A flat, helical protein surface sets a mixed problem for a binder. Acidic and basic side chains alternate along the helices, small nonpolar patches lie between them, and a neighbouring loop offers charged, polar and aromatic groups. A binder has to answer each charge with its opposite, or at least not repel it, while still finding enough nonpolar surface to cover.

The target here is IcaR, the repressor that controls the biofilm operon icaADBC. The binder is a nanobody, a single antibody domain that makes contact mainly through three loops, CDR1 to CDR3. Its residues are numbered sequentially along the chain shown. All structures here are modelled, and every change in binding is a prediction, not a measurement.

Target sequence: MRISKDPEVRRREIIDTAMKVFSQNGYEATSMTDIAKEINVVPGLCYRYFKSKQELYNTAVLIYAKECSAPIIEILNKEGLQLQDYLNLIGDKFIETDGKEQYHDFFHKSGNEMLHKQLEVEIIKLILPYVEKLLDNLNKQNVIHIDDIKYTSAFILYGQMPIINDNTLSSKQKREKIIKIMTKLMI
Starting nanobody: EVQLVESGGGLVQAGGFLRLSCELRGSTSSNYGIAWFRQAPGKEREFVAGMGAETIYAEFVKGRFTISRDNAKSTVYLQMSSLKPEDTAIYFCARSKYFSSNVLMDFYAYWGRGTQVTVSS

Computed backbone of the complex, before any changes:
């Protein structure tokens, strides 16, 4: 007897359940069988969608990166705003969301450093083209002065990660430090 | 304090149309996952449609229902067409604490009280 469900919903159910179980029990301690048990399916069904725990995680992190980046991308895509408006909107969004991400504790758990860096890279890769476009437009308007849009955009996004990841700083302190450094790079 | 208020349910004949609304009160943020679930008499609550960075629909509503949101009005909609008697259920909207959506019920922290949809033969 086959257990049938919309393949798109079933695939997403496996991904969402995996991240839930990883967060509860730890990545290393979780097997594909554990994920299947949580959904009440045989392990073979999960293997039909994903060849391994690593493949499942890789897919999950891309989806989560897309969810994490979408609000920032929405702001970056706004037209007709001044530089300070973009900084305020992004800064406000950061205050609203910092430390409140669904899997924050999982990614910051000791031993998960490589998993966390994978997520960060995926988020930056998604946001980067939009930062490039925004900075290029502002540069053409003579609002900022950047010789190399591509590499300055990358410096801004990758370079802020030590501040983002500093648990001794409040969200407001992180925002303040990031904007201060970014502004110096753009003037 | 986040509150979700569903409306737009009612009695409709098979093949008919309804639009459910879910007004989100107590928050000005537009960055949260939203989903519709339904519960038929004597059955478990089940996922209908969800909206985050991507939109996901359950197979049983494929092509018949559309989820959407109007951030200016803080309202999420479920446009229902080609309704069938098996669509009869209480429909709940749900919101996460997070900016992502999910097909799992226990992901959602905030729930409306539900609105009844009854589809007659």
């Amino acid at each position: 007897m086959r257990i049938s469900k919309d393949p798109e919903v079933r695939r997403r159910e496996i991904i969402d359940t995996a991240m839930k179980v990883f967060s509860q029990n730890g990545y290393e301690a979780t097997s594909m069988t554990d994920i299947a048990k949580e959904i009440n399916v045989v392990p073979g069904l999960c293997y039909r969608y994903f060849k391994s725990k690593q493949e499942l995680y890789n897919t999950a992190v891309l989806i989560y990166a897309k969810e994490c980046s979408a609000p920032i991308i929405e702001i970056l895509n706004k037209e007709g705003l001044q530089l300070q408006d973009y900084l305020n909107l992004i800064g406000d969004k950061f205050i609203e969301t910092d430390g409140k991400e669904q899997y924050h504790d999982f990614f910051h758990k000791s031993g998960n450093e490589m998993l966390h860096k994978q997520l960060e890279v995926e988020i930056i890769k998604l946001i980067l083209p939009y930062v490039e476009k925004l900075l290029d437009n502002l540069n053409k308007q003579n609002v900022i002065h950047i010789d190399d849009i591509k590499y300055t955009s990358a410096f801004i996004l990758y370079g802020q990660m030590p501040i983002i990841n500093d648990n001794t700083l409040s969200s407001k302190q992180k925002r303040e430090k990031i904007i201060k450094i970014m502004t110096k790079l753009m003037i | 304090e986040v509150q979700l208020v569903e409306s737009g349910g009612g009695l409709v004949q098979a093949g008919g149309f309804l639009r459910l609304s879910c007004e989100l009160r107590g928050s000005t943020s537009s960055n949260y996952g939203i989903a519709w679930f339904r519960q038929a008499p004597g059955k478990e609550r089940e996922f209908v449609a969800g909206m985050g960075a991507e939109t996901i629909y359950a197979e049983f509503v494929k092509g018949r229902f559309t989820i959407s949101r109007d951030n200016a009005k803080s309202t999420v909609y479920l446009q229902m067409s080609s309704l069938k008697p098996e669509d009869t259920a209480i429909y709940f909207c749900a919101r996460s604490k997070y900016f992502s959506s999910n097909v799992l019920m226990d992901f959602y922290a905030y729930w409306g009280r539900g609105t009844q949809v009854t589809v007659s033969s």

In the starting model, CDR3 does most of the work. The binder's Val103 and Leu104 pack along a target helix at Arg12, Glu13, Asp16 and Thr17, and its Asp106 forms a salt bridge with the target's Lys20. Tyr98, Phe99 and Phe107 cover the region around the target's Thr97 and Gln102. CDR1 and CDR2 add contacts at the edges. Each design below makes one change to the running best, which at first is the starting nanobody.

What happens with serine in place of Asn102, in CDR3 beside the target's Asp16?

Prediction: this design is predicted to improve binding, and it becomes the running best. Asn102 packs on Asp16, whereas Ser102 hydrogen-bonds to it. Nearby, Phe99 gains packing on the target's Pro71, while Ser100 loses a hydrogen bond to Gln102. A likely reason is that a small hydroxyl side chain suits the acidic Asp16.

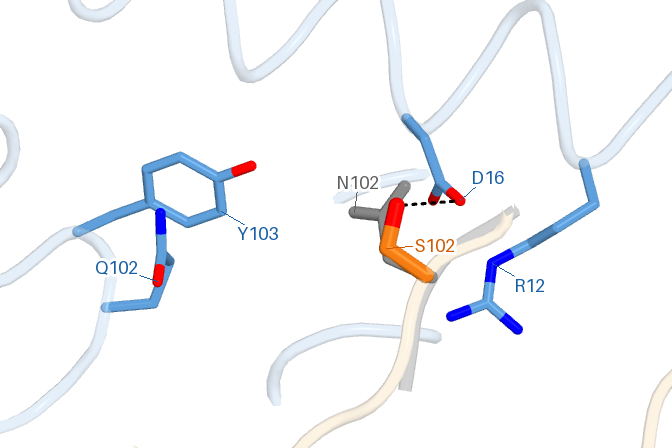
Serine (orange) in place of the binder's Asn102 (gray), with the target's Arg12, Asp16, Gln102 and Tyr103 in blue. In every panel, a dashed line is a polar contact in that particular model; a bond that most other predictions lack is treated as absent in the text.

What does methionine in place of Ser101, the next residue back in CDR3, do?

Prediction: binding is predicted to improve again, so Met101 joins Ser102 in the running best. The backbone hydrogen bond from position 101 to the target's Arg12 is the same before and after. The new contacts appear in CDR1, where Ser29 now reaches Lys93 and Glu96. No contact is listed for the methionine side chain itself, so the gain is only partly explained.

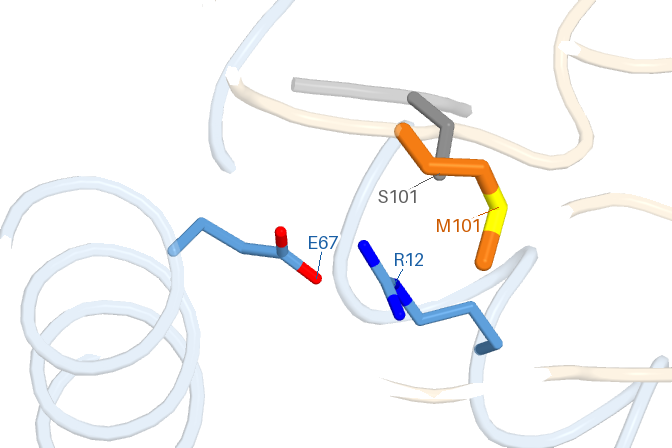
Methionine in place of the binder's Ser101, near the target's Arg12 and Glu67.

Can a large aromatic group serve near the target's Lys20? This design puts tryptophan in place of Asp106, in CDR3.

Prediction: the change is predicted to impair binding badly, and the running best stays. Asp106 forms a salt bridge with Lys20; Trp106 only packs against it. Ser29 also loses its hydrogen bond to Lys93, and Ser100 its packing on Glu67. The likely cause is the loss of a negative charge facing a positive one.

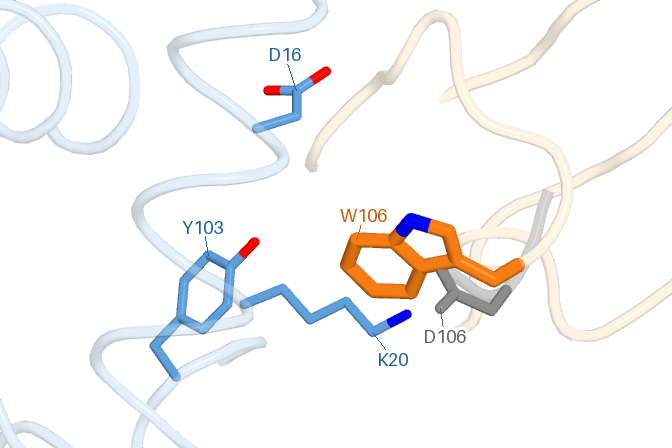
Tryptophan in place of the binder's Asp106, near the target's Asp16, Lys20 and Tyr103.

How much does the polar end of a CDR1 side chain matter? Here alanine goes in place of Asn31.

Prediction: this design is predicted to bind less well than the running best, which is kept. Asn31 packs on the target's Pro71 and hydrogen-bonds to Glu74. Ala31 keeps the packing but cannot make that side-chain hydrogen bond, and Ser29 loses its backbone bond to Glu96. The missing polar group probably contributes to the loss.

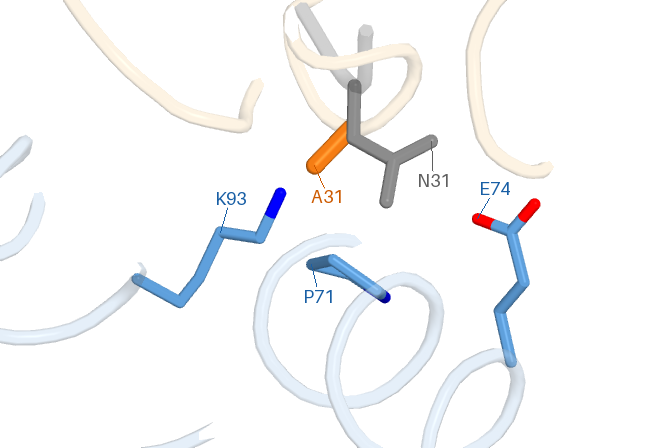
Alanine in place of the binder's Asn31, near the target's Pro71, Glu74 and Lys93.

What if a nonpolar CDR3 residue over the helix becomes polar, with glutamine in place of Leu104?

Prediction: binding is predicted to stay about the same, so the change is not carried forward. Leu104 packs on the target's Asp16, while Gln104 hydrogen-bonds to Thr17 instead. Elsewhere, Asn71 in the framework gains a hydrogen bond to Glu74 and Ser29 loses one to Lys93. One plausible reading is that the polar contact makes up for the lost packing.

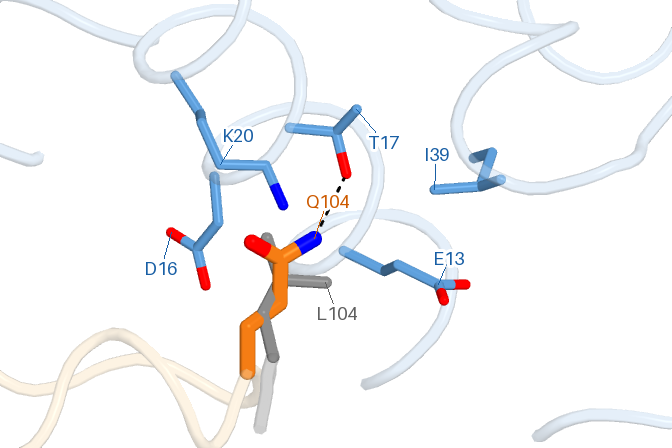
Glutamine in place of the binder's Leu104, near the target's Glu13, Asp16, Thr17, Lys20 and Ile39.

What does one added hydroxyl do, with tyrosine in place of Phe99 in CDR3?

Prediction: this change is predicted to improve binding, and the running best now carries Tyr99, Met101 and Ser102. Both rings pack on the target's Pro71, Lys93 and Thr97. With tyrosine, the backbone at 99 also hydrogen-bonds to Glu101, Met101 gains a backbone bond to Glu67, and Tyr98 and Phe107 pack more widely. Ser29 loses its backbone bond to Glu96. The new hydroxyl has no listed contact of its own, so the benefit seems to come through these neighbours.

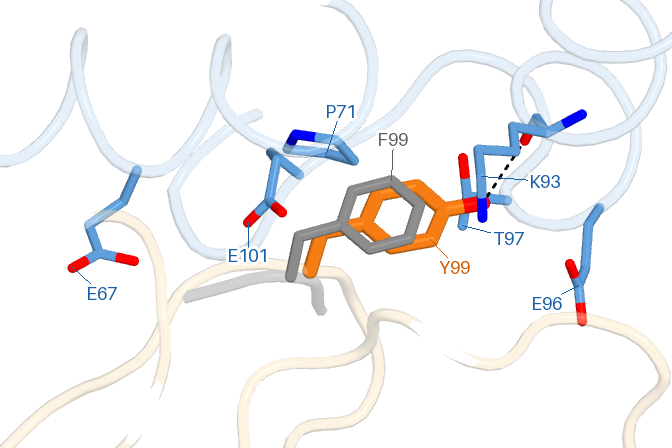
Tyrosine in place of the binder's Phe99, near the target's Glu67, Pro71, Lys93, Glu96, Thr97 and Glu101.

Would a side chain that can hydrogen-bond do more at position 101? This design has histidine in place of Met101.

Prediction: binding is predicted to be greatly impaired, and methionine stays. His101 keeps both backbone hydrogen bonds, to the target's Arg12 and Glu67, and adds one from its side chain to Glu67. Against that, Ala53 loses its backbone bond to Glu67 and Tyr98 its packing on Thr97. The extra bond evidently does not pay for the change, perhaps because a polar ring suits this spot less than a nonpolar chain.

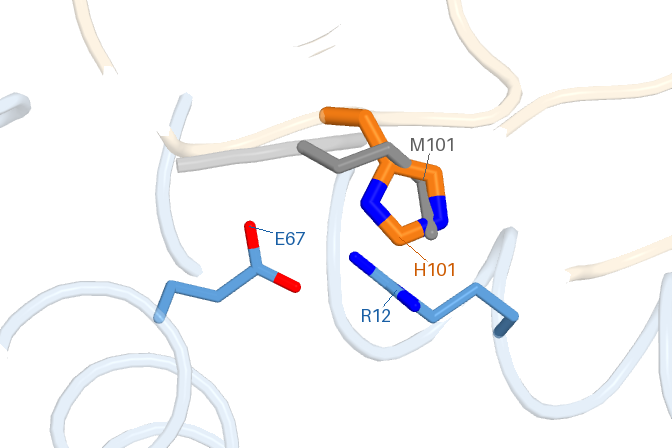
Histidine in place of the binder's Met101, near the target's Arg12 and Glu67.

Does the shape of a nonpolar side chain matter in CDR2, with leucine in place of Ile56?

Prediction: almost no difference is predicted, and the running best is unchanged. Ile56 packs on the target's Arg12; Leu56 packs on Arg12 and Glu8. Glu54 gains a salt bridge with Lys66, but Ala53 loses its backbone bond to Glu67 and Phe107 its packing on Tyr103. The two side chains are equally nonpolar and alike in size, which fits the even result.

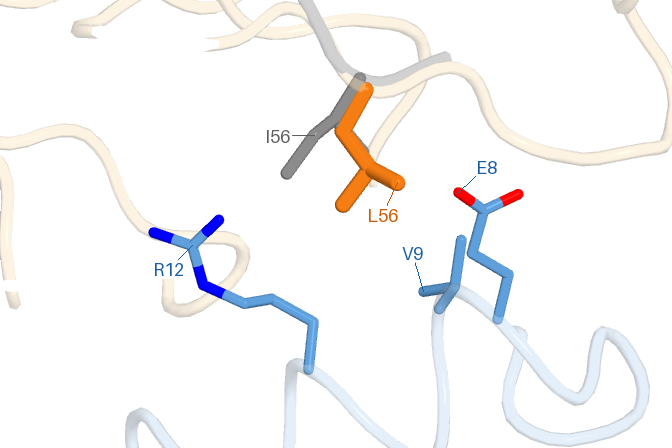
Leucine in place of the binder's Ile56, near the target's Glu8, Val9 and Arg12.

What if position 101 returns to its original residue, with serine in place of Met101 while Tyr99 and Ser102 stay?

Prediction: this design is predicted to bind far less well, so methionine is kept. Ser101 holds the backbone hydrogen bond to Arg12 but loses the one to Glu67, and Phe107 no longer packs on Tyr103. Glu54 gains a salt bridge with Lys66, which does not rescue the design. A small polar side chain seems a poor substitute for methionine's longer, nonpolar one.

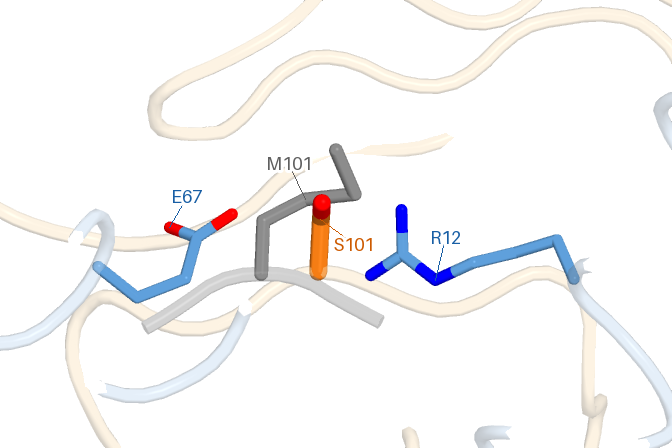
Serine in place of the binder's Met101, near the target's Arg12 and Glu67.

Is a bigger ring better at the end of CDR3, with tryptophan in place of Phe107?

Prediction: the change is predicted to impair binding, and phenylalanine remains. Both rings pack on the target's Gln102 and Tyr103, so the direct contact survives. The losses are next door: Tyr98 no longer packs on Thr97 or Lys100, and Met101 loses its backbone bond to Glu67. The larger ring may crowd its neighbours.

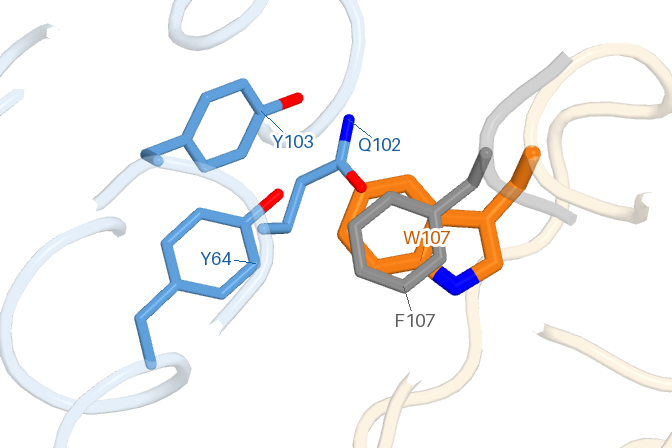
Tryptophan in place of the binder's Phe107, near the target's Tyr64, Gln102 and Tyr103.

Can a bare position in CDR2 be put to use, with serine in place of Gly52?

Prediction: binding is predicted to be weaker, and glycine stays. Gly52 has only marginal contact with the target's Glu67, while Ser52 hydrogen-bonds to it. Phe47 and Val103 also gain packing on Val9, and Glu54 a salt bridge with Lys66. Yet Tyr98 loses Thr97, and Met101 its backbone bond to Glu67. On balance, the contacts do not account for the result.

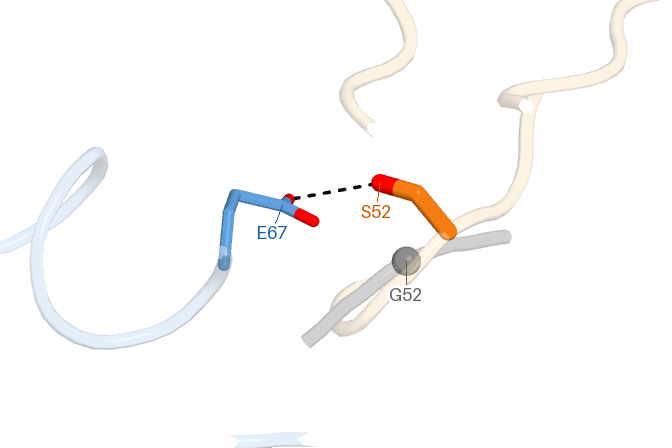
Serine in place of the binder's Gly52, near the target's Glu67.

How does a positive charge fare in the middle of CDR3, with lysine in place of Val103?

Prediction: this design is predicted to bind far worse, and the running best holds. Val103 packs on the target's Arg12 and Glu13, and its backbone hydrogen-bonds to Asp16. With Lys103 the model cannot settle on a reliable placement, so no new contacts can be read. Swapping a nonpolar side chain for a positive one near Arg12 is a plausible cause.

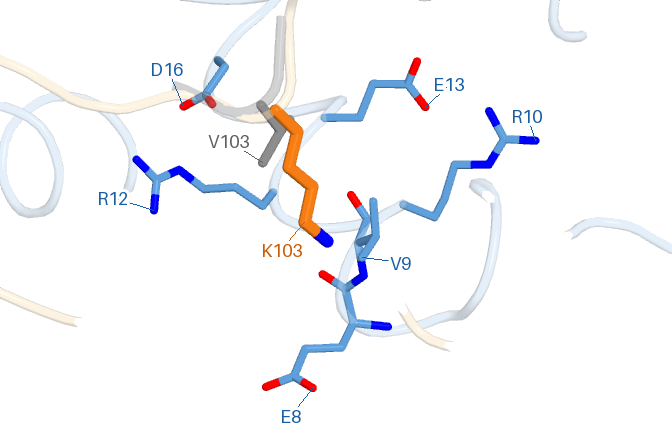
Lysine in place of the binder's Val103, laid onto the earlier design's pose, near the target's Glu8, Val9, Arg10, Arg12, Glu13 and Asp16.

Could an aromatic side chain replace methionine, with tyrosine in place of Met101?

Prediction: a large loss of binding is predicted, and Met101 stays. Tyr101 packs on the target's Arg12 and hydrogen-bonds to it through both side chain and backbone, but the backbone bond to Glu67 is gone. Tyr98 loses Thr97, and Phe107 loses Tyr103. The bulky ring may displace more than it adds.

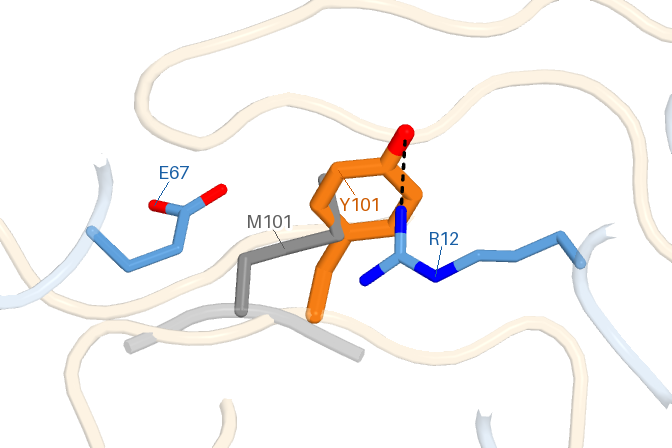
Tyrosine in place of the binder's Met101, near the target's Arg12 and Glu67.

What is the ring at position 98 in CDR3 worth? This design has serine in place of Tyr98.

Prediction: the change is predicted to impair binding, so tyrosine is retained. Tyr98 packs on the target's Thr97, Lys100, Glu101 and Gln102; Ser98 keeps only a marginal contact with Gln102. Ala53 also loses its backbone bond to Glu67. Serine is probably too small to cover this surface.

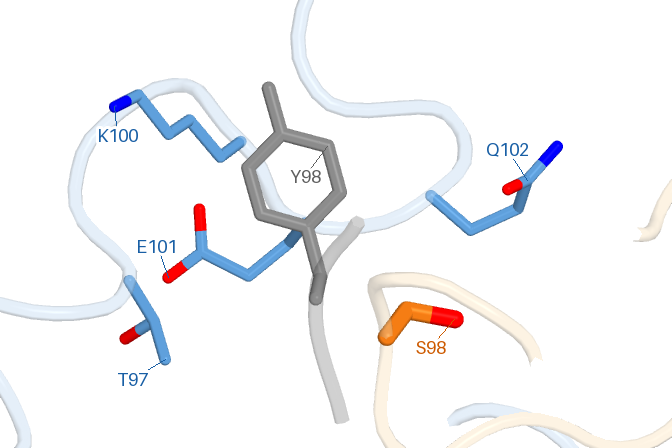
Serine in place of the binder's Tyr98, near the target's Thr97, Lys100, Glu101 and Gln102.

Is nonpolar bulk enough at that same position, with leucine in place of Tyr98?

Prediction: leucine, too, is predicted to weaken binding, and the running best stands. Leu98 still packs on Lys100 and Glu101 but gives up Thr97 and Gln102. The larger, aromatic tyrosine appears to cover more of the loop than either replacement.

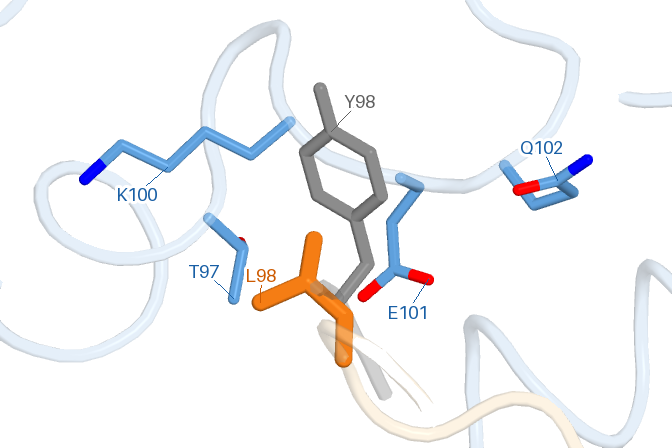
Leucine in place of the binder's Tyr98, near the target's Thr97, Lys100, Glu101 and Gln102.

Does position 99 need a ring, or will a small nonpolar side chain do? Here valine goes in place of Tyr99.

Prediction: this design is predicted to bind less well, and Tyr99 stays. Val99 packs on the target's Glu67 and Pro71 but loses Lys93, Thr97 and the backbone hydrogen bond to Glu101. Tyr98, Met101 and Phe107 each lose a contact as well. Valine is probably too small to span the surface that the ring covers.

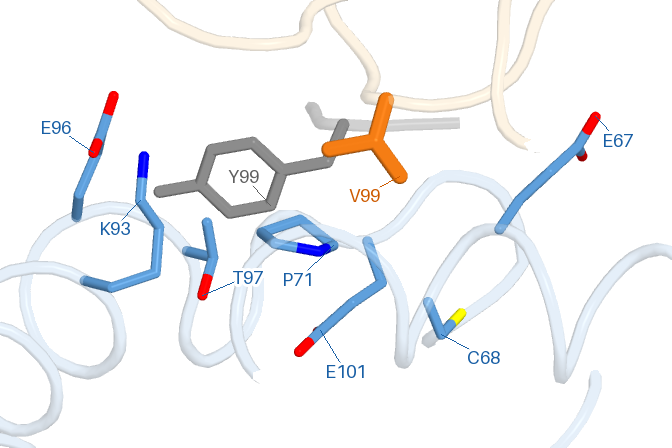
Valine in place of the binder's Tyr99, near the target's Glu67, Cys68, Pro71, Lys93, Glu96, Thr97 and Glu101.

What does proline in place of Glu54, in CDR2, do?

Prediction: binding is predicted to be severely impaired, and glutamate is kept. Glu54 makes only slight contact with the target's Arg12, Ile63 and Glu67, and Pro54 only slight contact with Glu8 and Arg12. Losing a negative charge near Arg12 may contribute, but contacts this small do not explain so large a drop.

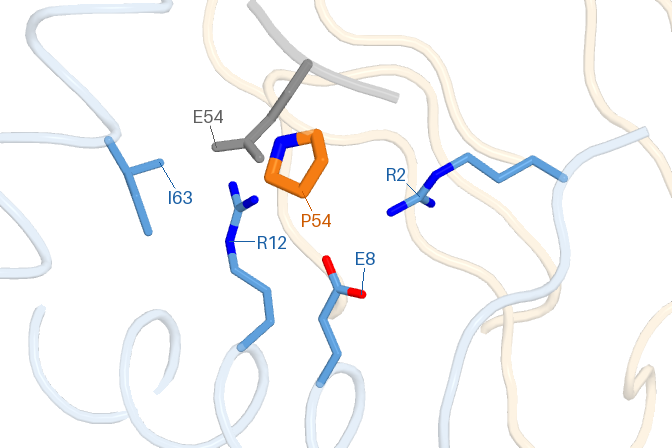
Proline in place of the binder's Glu54, near the target's Arg2, Glu8, Arg12 and Ile63.

The overall best is therefore the design with three changes from the start: Tyr99, Met101 and Ser102. It is predicted to bind far better than the starting nanobody, and its modelled interface is confident.

Final nanobody: EVQLVESGGGLVQAGGFLRLSCELRGSTSSNYGIAWFRQAPGKEREFVAGMGAETIYAEFVKGRFTISRDNAKSTVYLQMSSLKPEDTAIYFCARSKYYSMSVLMDFYAYWGRGTQVTVSS

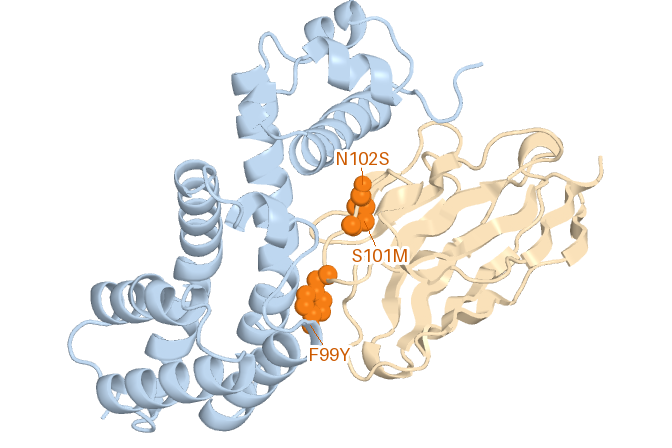
The whole modelled complex, with the target in pale blue, the binder in pale orange, and the changed side chains at positions 99, 101 and 102 as orange spheres.

What does this target want from a binder? The predictions favor a CDR3 that carries most of the interface. Positions 98 and 99 call for aromatic side chains over Pro71, Lys93, Thr97 and the loop from Lys100 to Gln102: tyrosine is favored over serine or leucine at 98, and over phenylalanine or valine at 99. Position 101 favors methionine over serine, histidine and tyrosine, even where those add hydrogen bonds, though the contacts only partly show why. Position 102 favors a small hydroxyl beside Asp16.

Keep a nonpolar residue at 103, where lysine fares badly near Arg12, and an acid at 106 to pair with Lys20. Phenylalanine is favored over tryptophan at 107. Outside CDR3, keep Asn31, Gly52 and Glu54, remembering that the reasons at 52 and 54 remain unclear. Positions 56 and 104 look tolerant, since leucine at 56 and glutamine at 104 each change little.

Above all, avoid judging a change by its own new contact. Several changes here gain a hydrogen bond or keep their packing, yet are predicted to weaken binding as neighbouring contacts are lost.